The target was a DUF5666 domain-containing protein from Pigmentiphaga litoralis.

Target sequence, possibly a single domain: MTALSLAVLCSLAVAHGDWPAQHGGIMNEGGETSFELIQKGKATTVCLSDHGKPIATRGATGTLQVTRAGKETRHDIKAVANGNCLAASGAVMALRAGDTALARVEQADGSVVIGRFAVR

Starting nanobody binder, numbered sequentially along the chain: QVQLVETGGGLVQAGGSLRLSCAASGNVFRITRMGWYRQAPGKQRELVAAINSGGYTSYADSVQGRFTISRDNAKNAVYLQMNSLTPEDTAVYFCNAKVLRSEDSPNLKDYWGQGTQVTVSS

Here is the predicted structure of the unmutated complex.
């Protein structure tokens, strides 16, 4: 079956979780919700979007778990003002190739979204 | 399995106060959102107040400023302080908890208490 199957269309439908980083961060792999993990200075932030559109995080809370060489550290994250991001309350180590991270966000309505990151 | 036990309902005169309590017990991985709903005879069940594990609250417009929801995460308990009650607040009040099934899954299951009657006399 050739790509003509406009399956082509299916290739266009790979918008799920495949959106490019908008702030130079690390994008999550898979999933319907896009997470961008951004480290700037001492701050670590996770921003949420759906098909390129920001997801409001007012009232959201969550955790960011970082793993290096099998050792896990866990950080609380909380919504940043009126936007689509959550910020870690303390310092998070600068991620490098081989590290992984997992963001678990509980939205204001109690729903949960999970983003997994593999640093290259 | 999770069980929710409500206490604190009863009969009170208009202008009075009541405090509802609800505690969750059983095998719980994580409770995300807890809340109170109410249902008056002939009406649909409606949200009264809810609070997530981080403490973010929401209220129905009809109770804003009169009711306060709070939560004790260590006890898996939620409380509803109801002040300035009116006959329109008469209903069965139900505790709700959304429970996360496992660490790696976003799937939630709703649990409900059996309800506690609140009656406000004029």

All structures and binding effects described here were predicted computationally, and none is an experimental observation.

The first step was T32Y+R33Q in the binder's CDR1. T32 had rested against target E106, and R33 against target D109 and G110, with hydrogen bonds from T32 to the G110 backbone and from R33 to the D109 backbone. The pair was predicted to be severely damaging, and the starting design remained the template. The variant could not be placed reliably on the target. Crowding by tyrosine or the loss of a positive charge beside D109 may have been responsible.

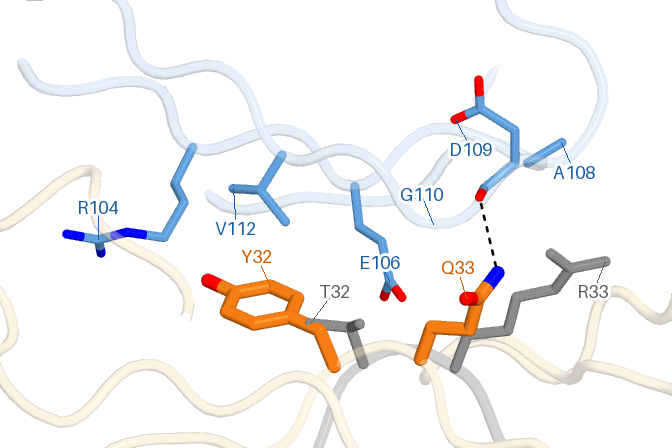
R33Q and T32Y near target E106, D109 and G110, with old side chains in gray, new ones in orange and target residues in blue. The close-ups each come from a single predicted structure, whose polar contacts are dashed; a bond that most other predictions lack is treated as absent in the text.

G54P+L100D altered CDR2 and CDR3. G54 had only grazed target T61 and K78, while L100 lay against target V112. The variant came out level with the template in the prediction and was not kept. P54 settled against T61, and D100 exchanged the hydrophobic contact for a salt bridge to target R104. With neighboring contacts also shifting, gains and losses may have canceled.

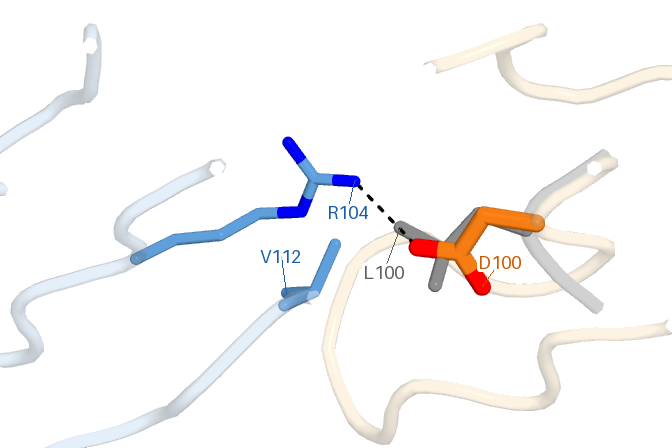
L100D with target R104 and V112.

Next came N52V in CDR2, where the asparagine had hydrogen-bonded to the backbone of target G59 and touched target E106. By the score, it was inferior to the template and was dropped. Valine made only glancing contact with target G59, Q107, A108 and G110. Its side chain cannot form hydrogen bonds, so it probably left the exposed backbone without a polar partner.

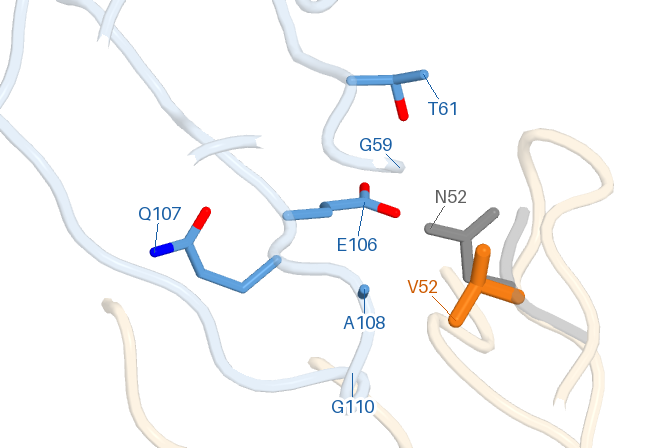
N52V among target G59, E106, Q107, A108 and G110.

P106Y+L108R changed CDR3, where P106 had sat against target V112 and L108 had skimmed target G110, S111 and V112. This design fell far behind in the prediction and was discarded. No dependable binding arrangement emerged. Large, more polar side chains may have fitted poorly around V112, and removing proline could have loosened the loop, but the effects could not be separated.

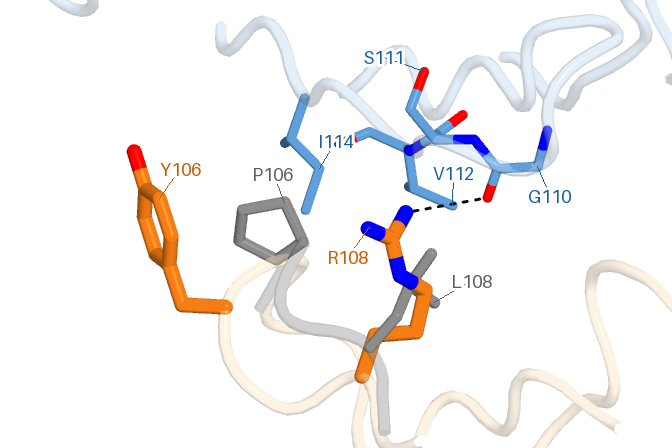
L108R and P106Y beside target G110, S111, V112 and I114.

L108V then replaced the same lightly engaged binder leucine on its own. The substitution was predicted to be advantageous and became part of the template. Valine still only brushed target G110 and V112. Elsewhere, binder R30 gained a salt bridge to target E106, T32 closed against target G110, and Y56 hydrogen-bonded to target R58, while binder D104 lost its salt bridge to target R116. A shorter side chain may have let the binder seat better, although similar shifts had appeared in the G54P+L100D and N52V variants, so they did not fully explain the gain.

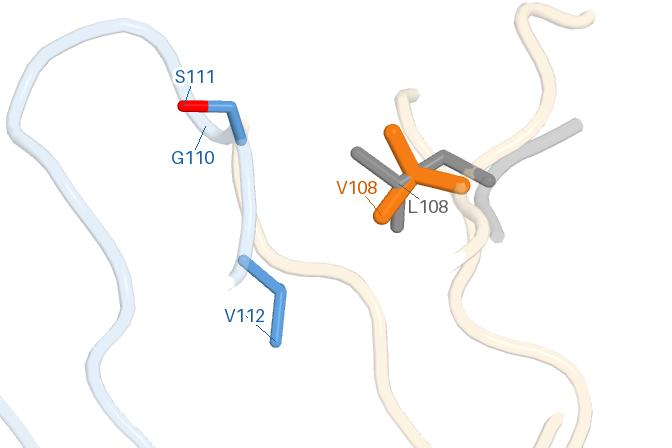
L108V with target G110, S111 and V112.

D104E lengthened an acidic CDR3 residue whose backbone now hydrogen-bonded to target R116. It was predicted to be tolerated, with no real gain, and the template kept aspartate. Glutamate made the same backbone bond, which presumably depended little on side-chain length.

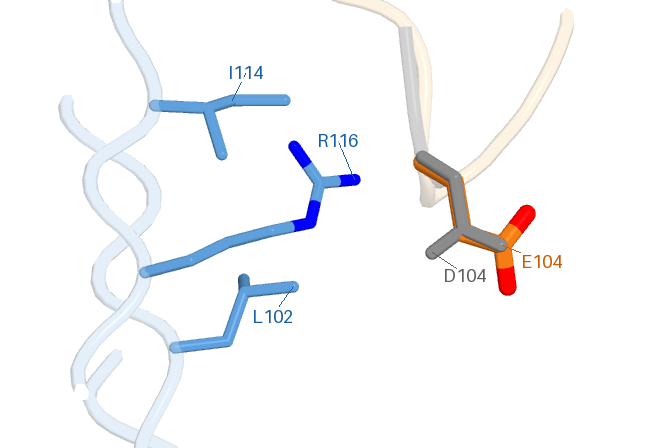
D104E near target L102, I114 and R116.

The following step, S58T+S102R, replaced binder serines in CDR2 and CDR3, neither of which had been in consistent contact with the target. The pair was superior by the score, and both substitutions joined L108V in the template. Neither new residue engaged the target consistently either, so direct contacts offered no explanation. An effect on loop shape or overall charge was possible, and neither substitution could be credited individually.

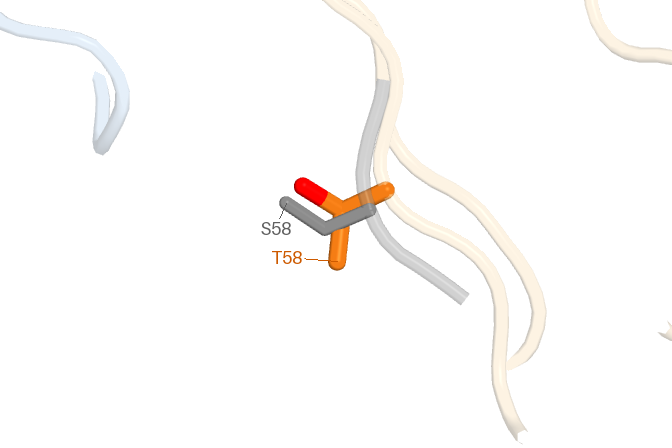
S58T, with no target residue near enough to be shown.

V108Y returned to CDR3, where the valine had by now come to rest against target V112. The prediction put this variant far behind, and valine stayed. Tyrosine lost the V112 contact and merely skimmed target G110 and S111. Since valine had also outperformed leucine, the site seemed to suit a compact hydrophobic side chain.

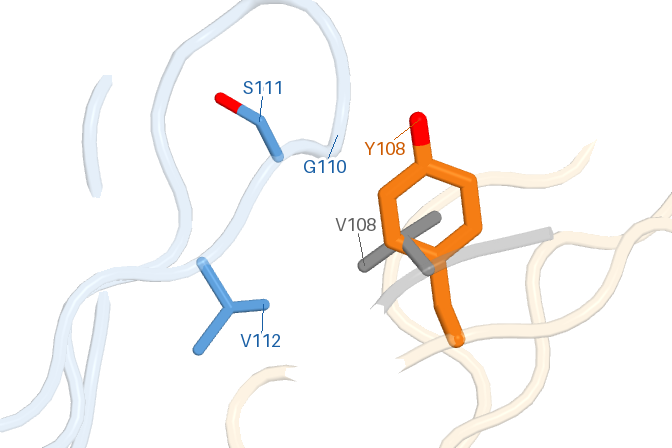
V108Y beside target G110, S111 and V112.

N52W+P106A replaced the binder asparagine bonded to the target G59 backbone and the proline lying against target V112. The combination was far inferior by the score and was not adopted. Its position on the target was too uncertain for contacts to be read. Tryptophan may have been too large for the space beside G59, while alanine offered less loop rigidity than proline; either could have contributed.

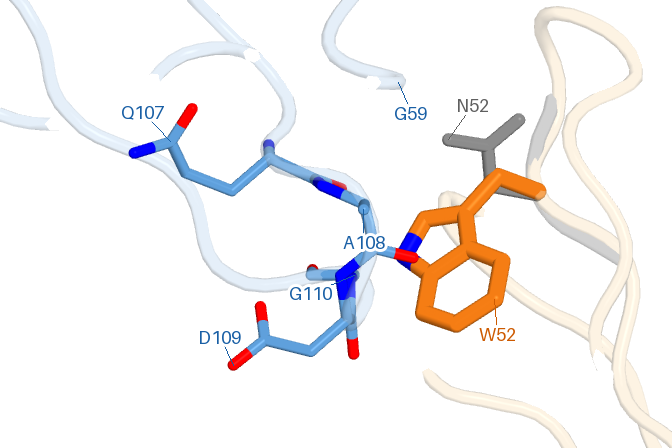
N52W near target G59, Q107, A108, D109 and G110, with the variant superimposed on the earlier design's pose.

N52L tested the binder's hydrogen-bond partner for target G59 with a single substitution. It was predicted to be highly damaging, leaving the template unchanged. Again, no reliable complex was obtained. Leucine resembles asparagine in size and branching but lacks its amide. Together with the valine and tryptophan variants, this suggested that the position needed a small polar group able to bond to the target backbone.

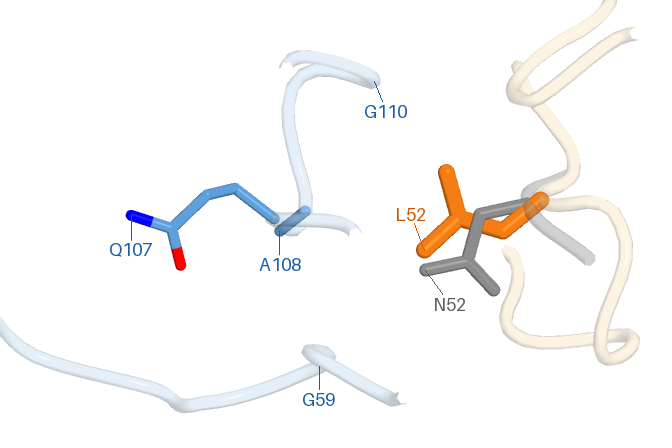
N52L with target G59, Q107, A108 and G110.

S105F put an aromatic ring at a CDR3 position where serine had lightly touched target V112 and I114. The variant came out behind in the prediction and was set aside. Phenylalanine did lie against target R104 and I114, but binder E103 lost its salt bridges to target R74 and R104, and binder F29 lost contact with R104. The added packing apparently cost more valuable interactions nearby.

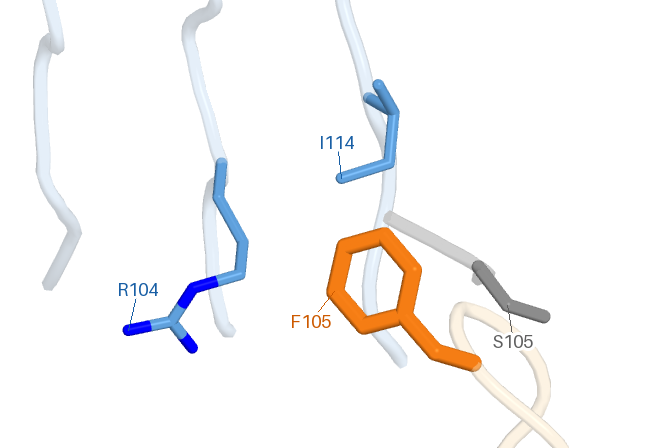
S105F with target R104 and I114.

In CDR2, S53R replaced a serine that had hydrogen-bonded to target E106. The score showed no appreciable difference, so serine was retained. Arginine formed a salt bridge with the same glutamate. The charge pairing may have been offset by the cost of ordering a long side chain, or may have added little because binder R30 already paired with E106.

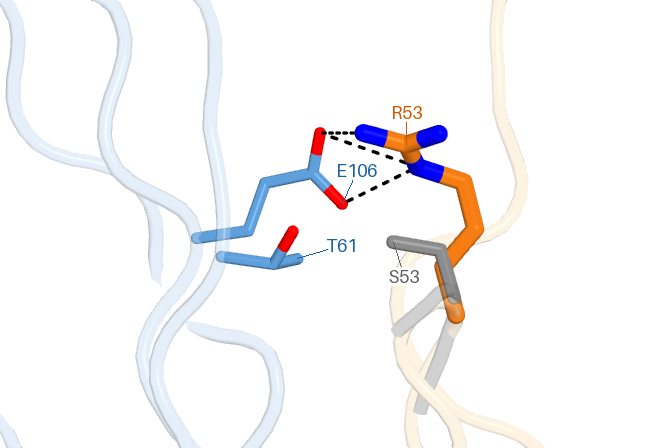
S53R near target T61 and E106.

Y56F removed the hydroxyl from a CDR2 ring that had lain against target G59 and A108. The substitution was predicted to be tolerated without benefit and was not carried forward. Phenylalanine preserved those contacts and also touched target R58, suggesting that the ring mattered more than the hydroxyl.

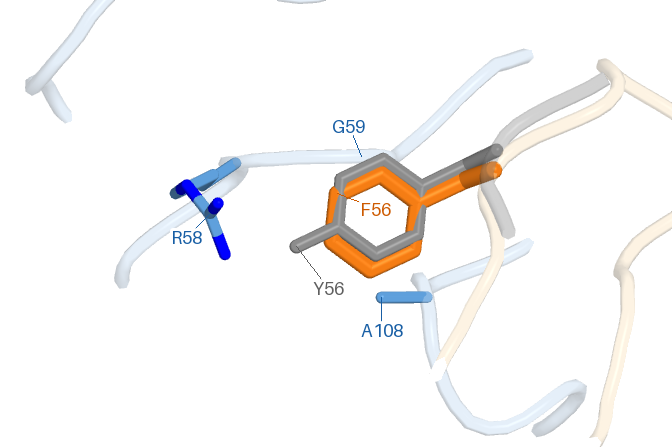
Y56F with target R58, G59 and A108.

T32I+K98R changed CDR1 and CDR3. T32 had contacted target E106 and G110 and hydrogen-bonded to the G110 backbone, while K98 had rested against target D109 and G110. The pair proved inferior by the score, and the template stood. Isoleucine kept only the E106 contact; arginine bonded to the G110 backbone but no longer lay against D109. Binder R33, E103 and V108 also lost contacts, though L100 reached target R104. The larger side chains may have disturbed the fit around this target loop, with the share of each unresolved.

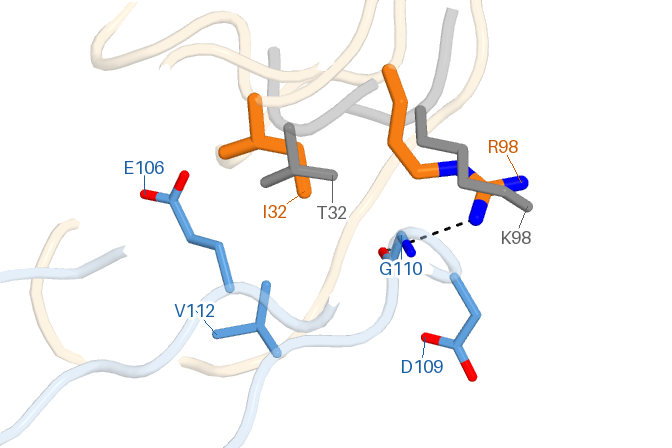
T32I and K98R around target E106, D109, G110 and V112.

K98D reversed the charge of the binder lysine adjoining target D109 and G110. It came out far behind in the prediction and was rejected. Aspartate scarcely reached either residue. It probably lost lysine's packing while placing a repelling negative charge near D109.

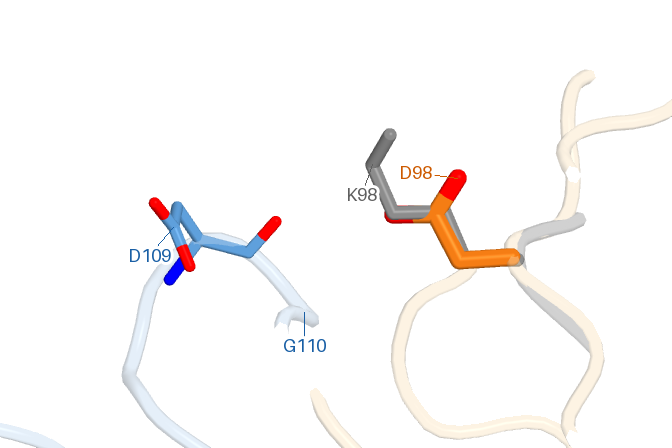
K98D beside target D109 and G110.

S53T+S105L replaced the binder serine bonded to target E106 and the one grazing target V112 and I114. This pair was predicted to be damaging and was not kept. Threonine preserved the E106 hydrogen bond, and leucine and binder P106 both lay against I114. However, binder E103 lost its salt bridges to target R74 and R104, and binder D104 lost its backbone bond to target R116. The resemblance to S105F pointed toward bulk at binder position 105, although a contribution from S53T could not be excluded.

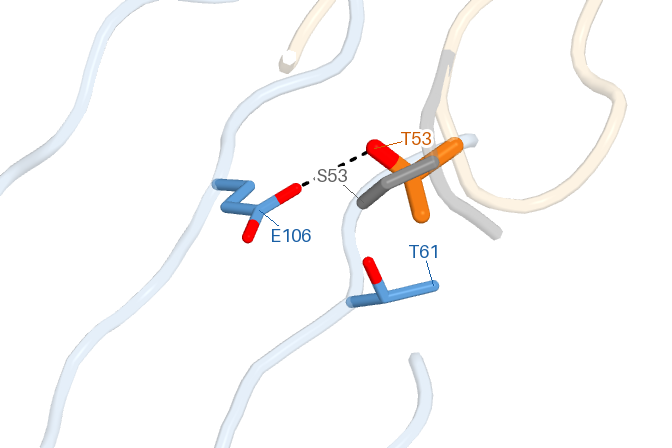
S53T with target T61 and E106.

The best design overall carried S58T+S102R+L108V. It was far superior to the start by the score, and its predicted interface was of moderate confidence.

Final binder sequence: QVQLVETGGGLVQAGGSLRLSCAASGNVFRITRMGWYRQAPGKQRELVAAINSGGYTTYADSVQGRFTISRDNAKNAVYLQMNSLTPEDTAVYFCNAKVLRREDSPNVKDYWGQGTQVTVSS

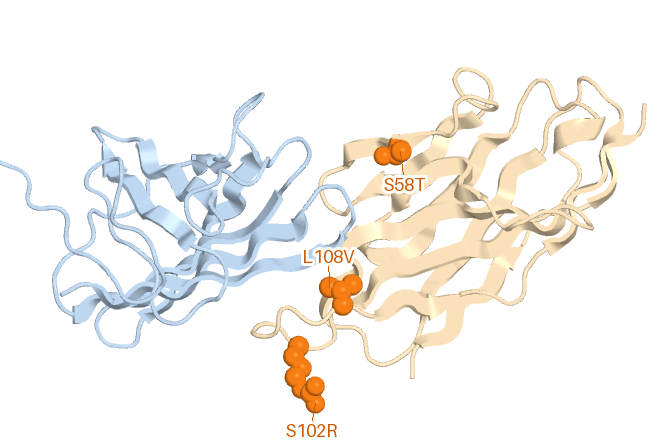
The whole final complex, with the target in pale blue, the binder in pale orange and side chains that differ from the start as orange spheres.

The predictions favored a binder that fitted closely around the target's D109–G110 loop and bonded to exposed backbone. Binder N52 supplied the amide for target G59, T32 a small hydrogen-bonding side chain for G110, and R33 and K98 long, basic side chains beside D109. Target E106 was met by binder R30 and a hydrogen-bond donor at position 53, and target R74 and R104 by the acidic binder E103. Binder L100, P106 and V108 covered target V112 with nonpolar side chains, while an aromatic ring at binder position 56 lay over target G59 and A108. Binder T58 and R102 were favored as a pair, for reasons the contacts did not reveal.

The modelled results argued against hydrophobic replacements for binder N52, a negative charge at position 98, large side chains at 108, and bulk at 105 that disturbed the E103 salt bridges. Binder T32, R33 and P106 also looked worth preserving, though they were changed only in combinations. There was more latitude at binder positions 53, 56 and 104, where the tolerated substitutions kept the existing target partner engaged.